Side-chain swaps in a minibinder against a bacterial ferredoxin-type protein

The binder covers a surface of short helices and loops on a bacterial 4Fe-4S ferredoxin-type domain-containing protein. Nonpolar side chains lie there among cysteines, exposed backbone groups and charged residues.

Target sequence: MAKAKGDIVINIEKCKGCELCVAACPQDTLEQAKKVNTKGYLYIVKINDECTGCTNCALVCPEGAITVYRETGRKKEPVAKITNVQKDITVTVEE

Starting binder, 63 residues in three helices: SMDDMYMRRFLLIARIVVEDKEVARKYEPEFDRLIDILENSDSPDNRKIARKARKLYNKVLNG

The predicted pose of the binder on its target:
Amino acid sequence: MAKAKGDIVINIEKCKGCELCVAACPQDTLEQAKKVNTKGYLYIVKINDECTGCTNCALVCPEGAITVYRETGRKKEPVAKITNVQKDITVTVEE
Amino acid sequence: SMDDMYMRRFLLIARIVVEDKEVARKYEPEFDRLIDILENSDSPDNRKIARKARKLYNKVLNG
Repeated sequence: MAKAKGDIVINIEKCKGCELCVAACPQDTLEQAKKVNTKGYLYIVKINDECTGCTNCALVCPEGAITVYRETGRKKEPVAKITNVQKDITVTVEE
Repeated sequence: SMDDMYMRRFLLIARIVVEDKEVARKYEPEFDRLIDILENSDSPDNRKIARKARKLYNKVLNG
């Protein structure tokens, strides 16, 4: 029986190496590479196959560089992509 | 779940905080509170994320 599994794709040229996605990944799927992209940033890469598709990395990426996919059975479908940044979020803790 | 709500709010704040130190100072009390809540979560994943985030957040504010 197929187990639910996720995957991510990182646009390394958009990545500026802030490492928020590394912190946000509970499966430790992500790590800063030892190579720079064409803009000189140490970009982030996938280092294992443990992604569950939780979407935390895509939600936190300020550059919108990450797309998250989930697999159900034999299909892989995108589940999250962030394409803009909000700067005036009023922060409240709801109940 | 309430922990999922806190985690999503935390991630959205983290995204905007890393881009602008002035914004970081504005959201500092709520960000600290969310990290503290998540560090005490029943979810091992949430606790791990909160610990990693506190370390990174301290670098952003102190840098």

All structures here are computed, and the effect of each swap is inferred from a predicted interface rather than measured. Each mutant is made from the baseline, the best design so far, and compared with it. Target residues are marked as such; all others belong to the binder.

1. R9 in helix 1 rests against target V91, and Y27 in helix 2 against target I89. Does R9F/Y27K weaken or strengthen binding? Result: Neither; predicted binding is steady. F9 keeps the valine contact, while K27 makes no lasting contact. The tyrosine's packing seems dispensable, although one swap could be offsetting the other.

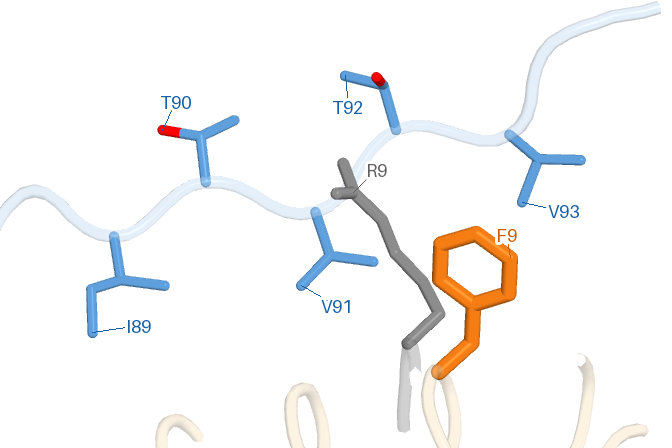
R9F beside target I89, V91 and V93, with the old side chain gray, the new one orange and target residues blue. Each close-up shows one of several predicted models, with close polar atoms joined by dashes; the text counts only contacts that most of the models share.

2. K48 in helix 3 lies against target P26, hydrogen-bonds to its backbone and forms a salt bridge with target D28. How does K48V look for binding? Result: Poor; modelled binding deteriorates. V48 keeps none of these contacts, and R15 leaves target P62. Valine is short and uncharged, so the likely cost is an amino group that reached both the loop backbone and an acid.

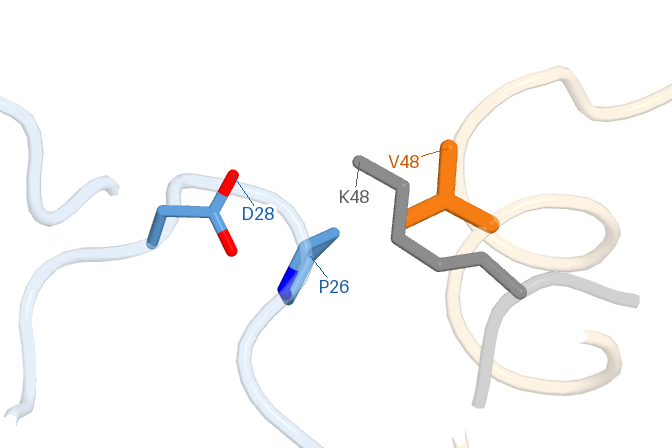
K48V with target P26 and D28.

3. Y6 in helix 1 has no stable target contact, while L56 in helix 3 meets target L20. What is the expected affinity change for Y6L/L56Y? Result: None to speak of. L6 also stays clear of the target, the binder shifts, and Y56 lies against target E19. That new contact may make up for the old one.

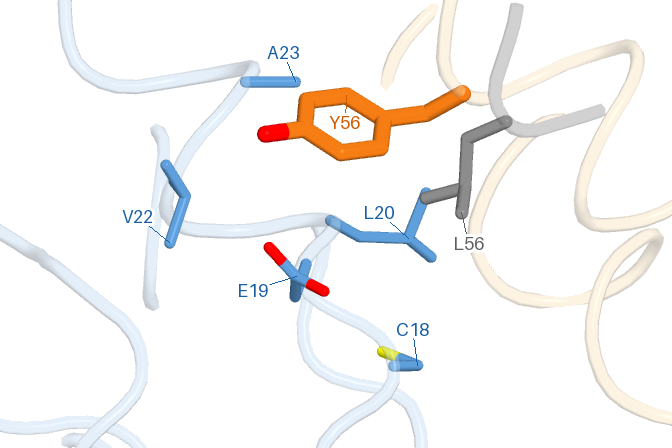
L56Y near target E19, L20 and A23.

4. K52 in helix 3 hydrogen-bonds to the backbone of target V22 and C25, touches target A23 and pairs with the charge of target D28. Would dropping K52W from the panel mean missing a better binder? Result: No; predicted binding declines. W52 contacts target L20 and A23, but the hydrogen bonds and salt bridge are gone. The bulky ring apparently fits too poorly to repay their loss.

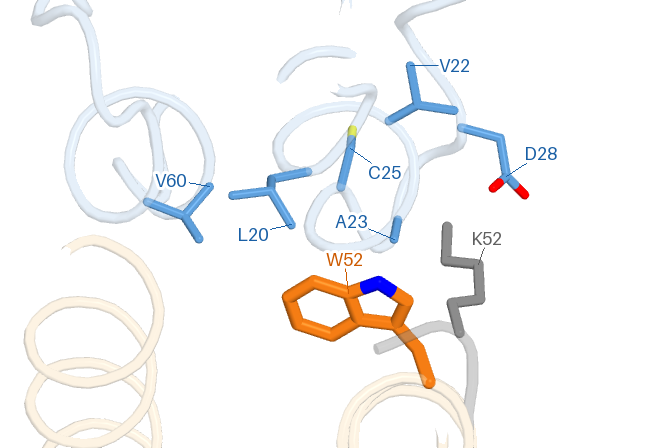
K52W among target L20, V22, A23, C25 and D28.

5. M7 in helix 1 only grazes target N56. Does M7N bind more tightly than the baseline? Result: No; computed binding is weaker. N7 grazes the same residue, but the binder shifts, with V18 reaching target C18 and R15 losing target P62. Asparagine favors helices less than methionine does, so the cost may arise within the binder.

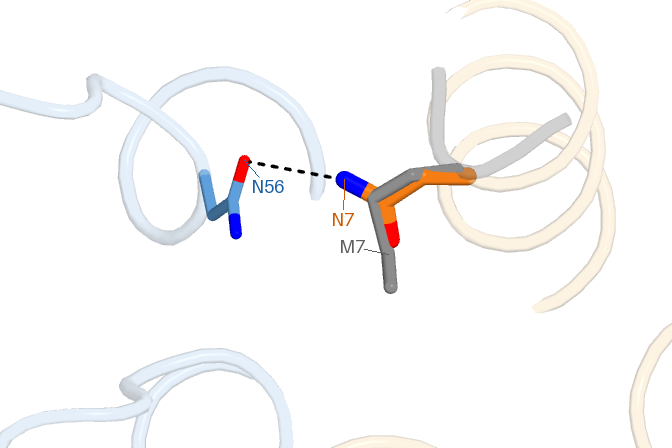
M7N beside target N56.

6. R33 in helix 2 makes no lasting target contact, and D45 in helix 3 sits against target P26. Does R33M/D45Y weaken or strengthen binding? Result: It weakens predicted binding. M33 remains out of contact and Y45 still meets the proline. The contacts do not explain the decline, and neither swap can be singled out.

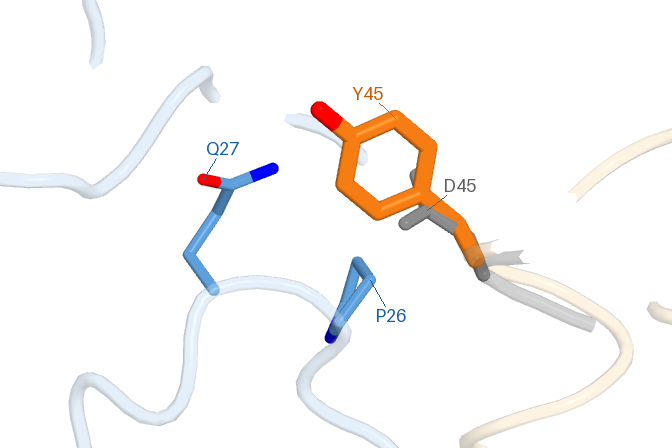
D45Y with target P26 and Q27.

7. Recall that L56 makes a nonpolar contact from helix 3 to target L20. How does L56A look for binding? Result: Unfavorable; modelled binding falls. A56 loses touch with the target, although D45 gains a hydrogen bond to target Q27. Since tyrosine is tolerated in mutant 3, this position probably needs a side chain large enough to span the gap.

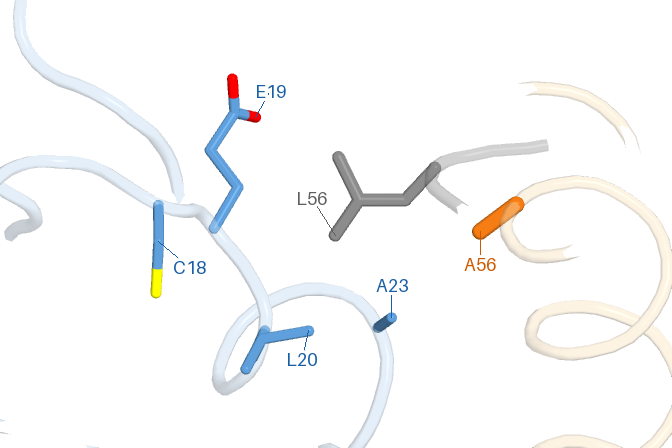
L56A near target E19, L20 and A23.

8. In helix 1, R9 touches target V91, and L11 fits against target N56 and V60. What affinity change should we expect from R9W/L11Y? Result: Essentially none is predicted. W9 merely brushes target V93, while Y11 hydrogen-bonds to target N56 and contacts target N56, L59 and V60. The binder moves, bringing V18 to target C18 and taking R15 off target P62. This patch seems to accept a ring without clearly rewarding it.

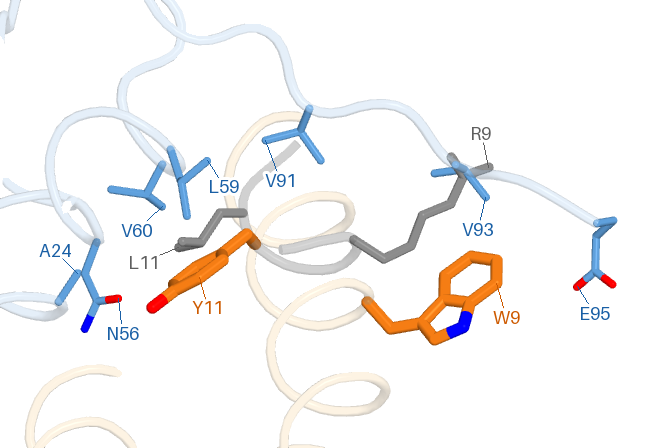
L11Y and R9W with target N56, L59, V60, V91 and V93.

9. A53 in helix 3 only just reaches target A23. Would leaving out A53I mean missing a better binder? Result: Yes; it is predicted to bind better and becomes the baseline. I53 lightly touches target A23 and A24, while K52 loses its hydrogen bonds to the backbone of target V22 and C25. A larger nonpolar side chain may fill space beside these small alanines, though such light contact is an incomplete explanation.

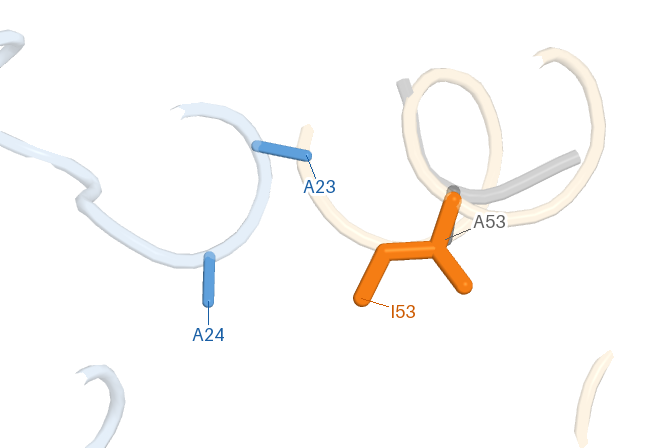
A53I beside target A23 and A24.

10. With I53 in place, M7 still skims target N56. Does M7N bind more tightly than this baseline? Result: No; predicted binding is again weaker. N7 keeps the glancing contact, K52 recovers its backbone hydrogen bonds, and I53 settles against target A23. A decline despite these gains fits the idea that asparagine unsettles helix 1.

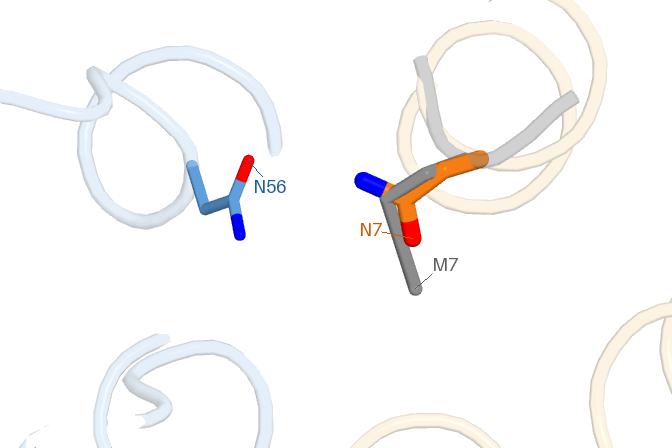
M7N and nearby target N56.

11. V18 in helix 1 contacts target L20, while K52 touches target A23 and forms a salt bridge with target D28. Does V18F/K52L weaken or strengthen binding? Result: Neither; computed binding holds level. F18 and L52 retain the packing, but the salt bridge disappears, as does the hydrogen bond from K48 to target P26. Leucine may fit position 52 better than tryptophan, or F18 may be covering a loss.

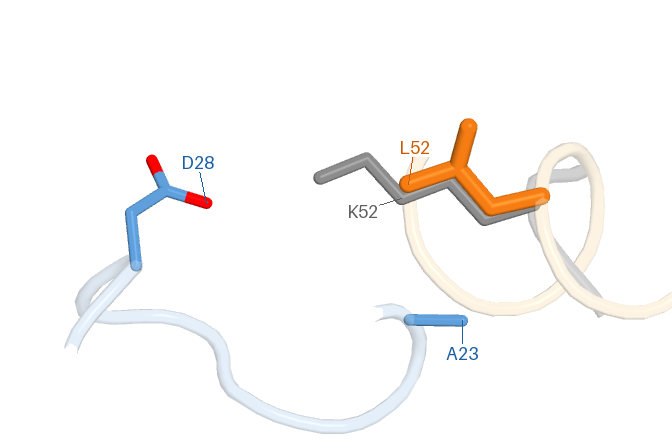
K52L with target A23 and D28.

12. A14 in helix 1 lightly touches target L20 and V60. How does A14G look for binding? Result: Poor; predicted binding deteriorates. G14 brushes only target L20, although K52 regains a hydrogen bond to target V22 and I53 draws closer to target A23. Glycine removes a methyl group from a nonpolar patch and loosens helices, and either effect could be responsible.

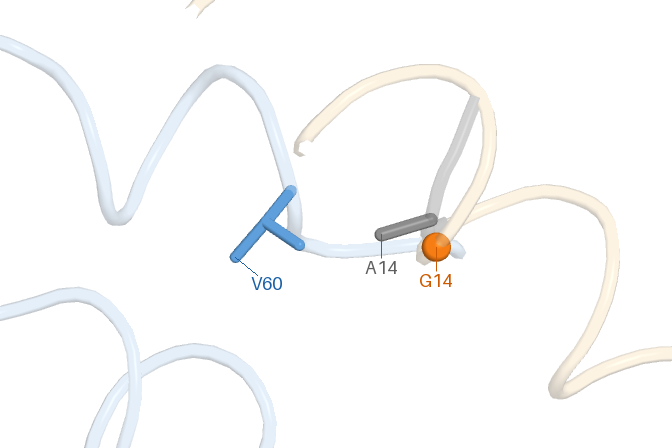
A14G beside target V60.

13. In helix 3, I49 lies against target A24 and P26, while the binder's own V60 has no stable target contact. What is the expected affinity change for I49V/V60Y? Result: A large increase, and both swaps join A53I in the baseline. V49 keeps the same partners, while Y60 rests on target C18 and hydrogen-bonds to its backbone. V18 gains target C18 and P62, D45 hydrogen-bonds to target Q27, and R15 leaves target P62. Tyrosine's reach and hydroxyl offer a plausible explanation, but the smaller valine may also help the helix settle, and neither swap is tested alone.

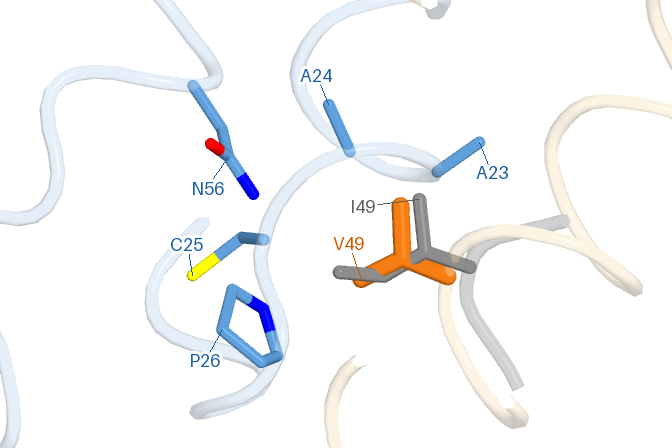
I49V near target A23, A24, C25 and P26.

14. R15 in helix 1 leans on target V60, and K48 bonds to the target P26 backbone and to target D28. Would dropping R15N/K48V cost us a better binder? Result: No; predicted binding declines sharply. N15 hydrogen-bonds to the backbone of target L59 and C61 and contacts target V60 and P62, but V48 disengages. V18 loses target C18 and P62, K52 loses its bond to target V22, and binder E19 approaches the like-charged target E63. K48V is harmful alone in mutant 2, so it probably contributes; the share of R15N is unknown.

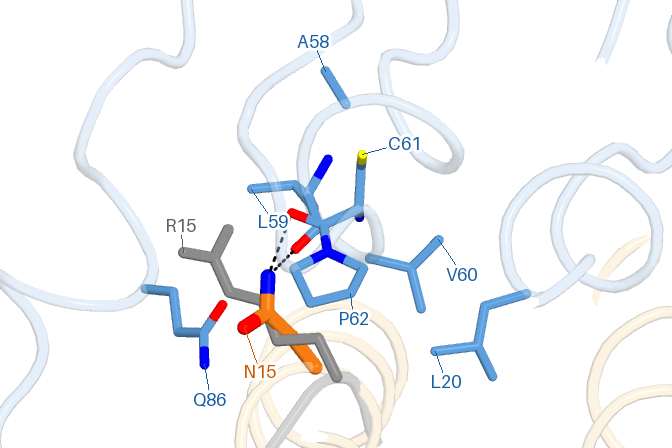
R15N among target L59, V60, C61 and P62.

15. R8 in helix 1 lies along target L59, and K48 again starts out bonded to target P26 and D28. Does R8L/K48E bind more tightly than the baseline? Result: No; modelled binding is far weaker. L8 preserves its contact, but E48 puts a negative charge beside target D28, and binder E19 nears target E63. R15 gains target P62, while V18 loses target C18 and K52 its bond to target V22. Turning a salt bridge into repulsion is the likeliest cause, though R8L may contribute.

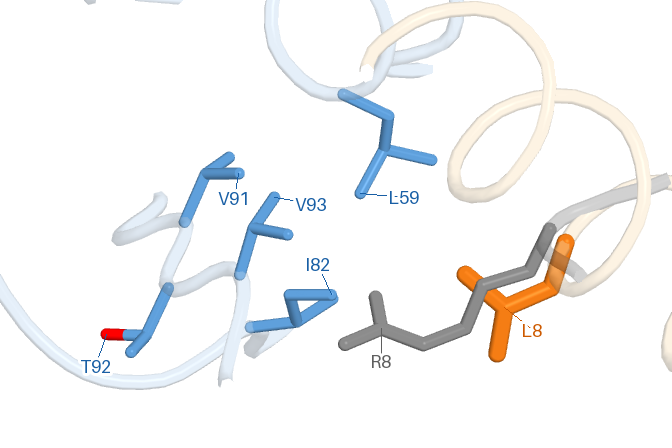
R8L with target L59, I82, V91 and V93.

16. I35 in helix 2 has no persistent contact with the target. Does I35A weaken or strengthen binding? Result: Neither; the prediction is steady. A35 also makes no contact, and R15 picks up target P62. This position presumably lies too far from the interface for the lost bulk to matter.

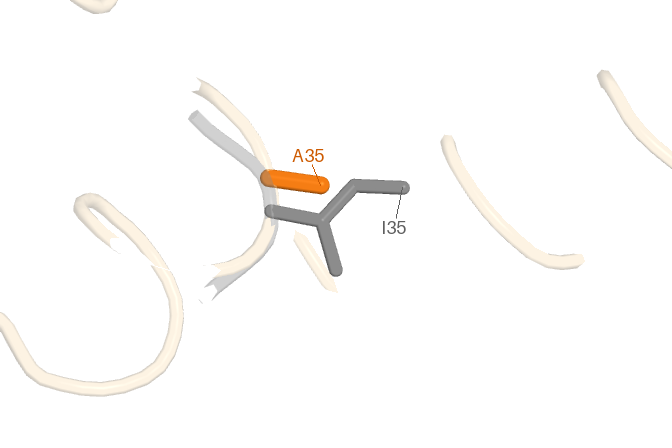
I35A, with no target residue close enough to be drawn.

17. A14 brushes target L20 and V60. In this baseline K52 hydrogen-bonds to the backbone of target V22 and C25, touches target A23 and pairs with target D28. How does A14R/K52R look for binding? Result: Very poor; predicted binding falls steeply. R14 presses against target L20 and V60, while R52 keeps the lysine's contacts except the bond to target V22. R15 gains target C61 and P62, but V18 loses target C18, binder E19 loses target P62, and L56 loses target E19. A long, charged residue at 14 may crowd this nonpolar patch, although its effect cannot be separated from that of K52R.

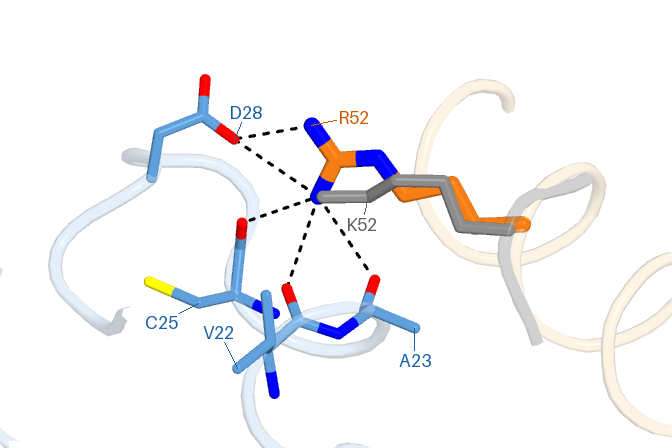
K52R with target V22, A23, C25 and D28.

18. Binder E19, at the end of helix 1, rests against target P62. Does E19I bind more tightly than the baseline? Result: No; computed binding is essentially unchanged. I19 contacts target P62 and K87, and neighboring D20 also packs against that lysine. The proline contact apparently does not require an acid.

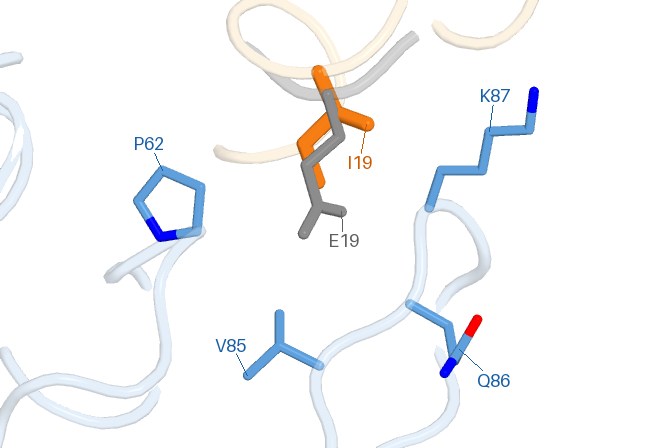
E19I near target P62 and K87.

The best design overall carries I49V/A53I/V60Y and is predicted to bind far better than the start.

Final sequence: SMDDMYMRRFLLIARIVVEDKEVARKYEPEFDRLIDILENSDSPDNRKVARKIRKLYNKYLNG

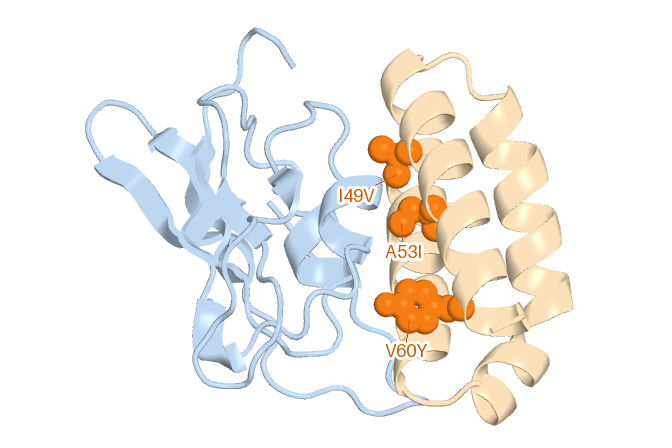
The whole final complex, with the target pale blue, the binder pale orange and the side chains changed by I49V/A53I/V60Y as orange spheres.

What, then, does this target want from a binder? The predictions favor an interface carried by helices 1 and 3. On helix 3 they favor lysine at 48, reaching the target P26 backbone and target D28, isoleucine at 53 beside target A23 and A24, and leucine or a larger side chain at 56 near target E19 and L20. Valine at 49 and tyrosine at 60 are favored as a pair, with the tyrosine reaching target C18. Lysine suits 52, although leucine is tolerated alongside V18F.

On helix 1, the predictions favor nonpolar or aromatic residues at 11, facing target L59 and V60, and at 18, facing target L20, together with a small alanine at 14 and methionine over asparagine at 7. They argue against valine at 48, tryptophan at 52, alanine at 56 and glycine at 14. They also disfavor an acid at 48, arginine at 14 and R33M/D45Y, though that evidence comes only from paired swaps.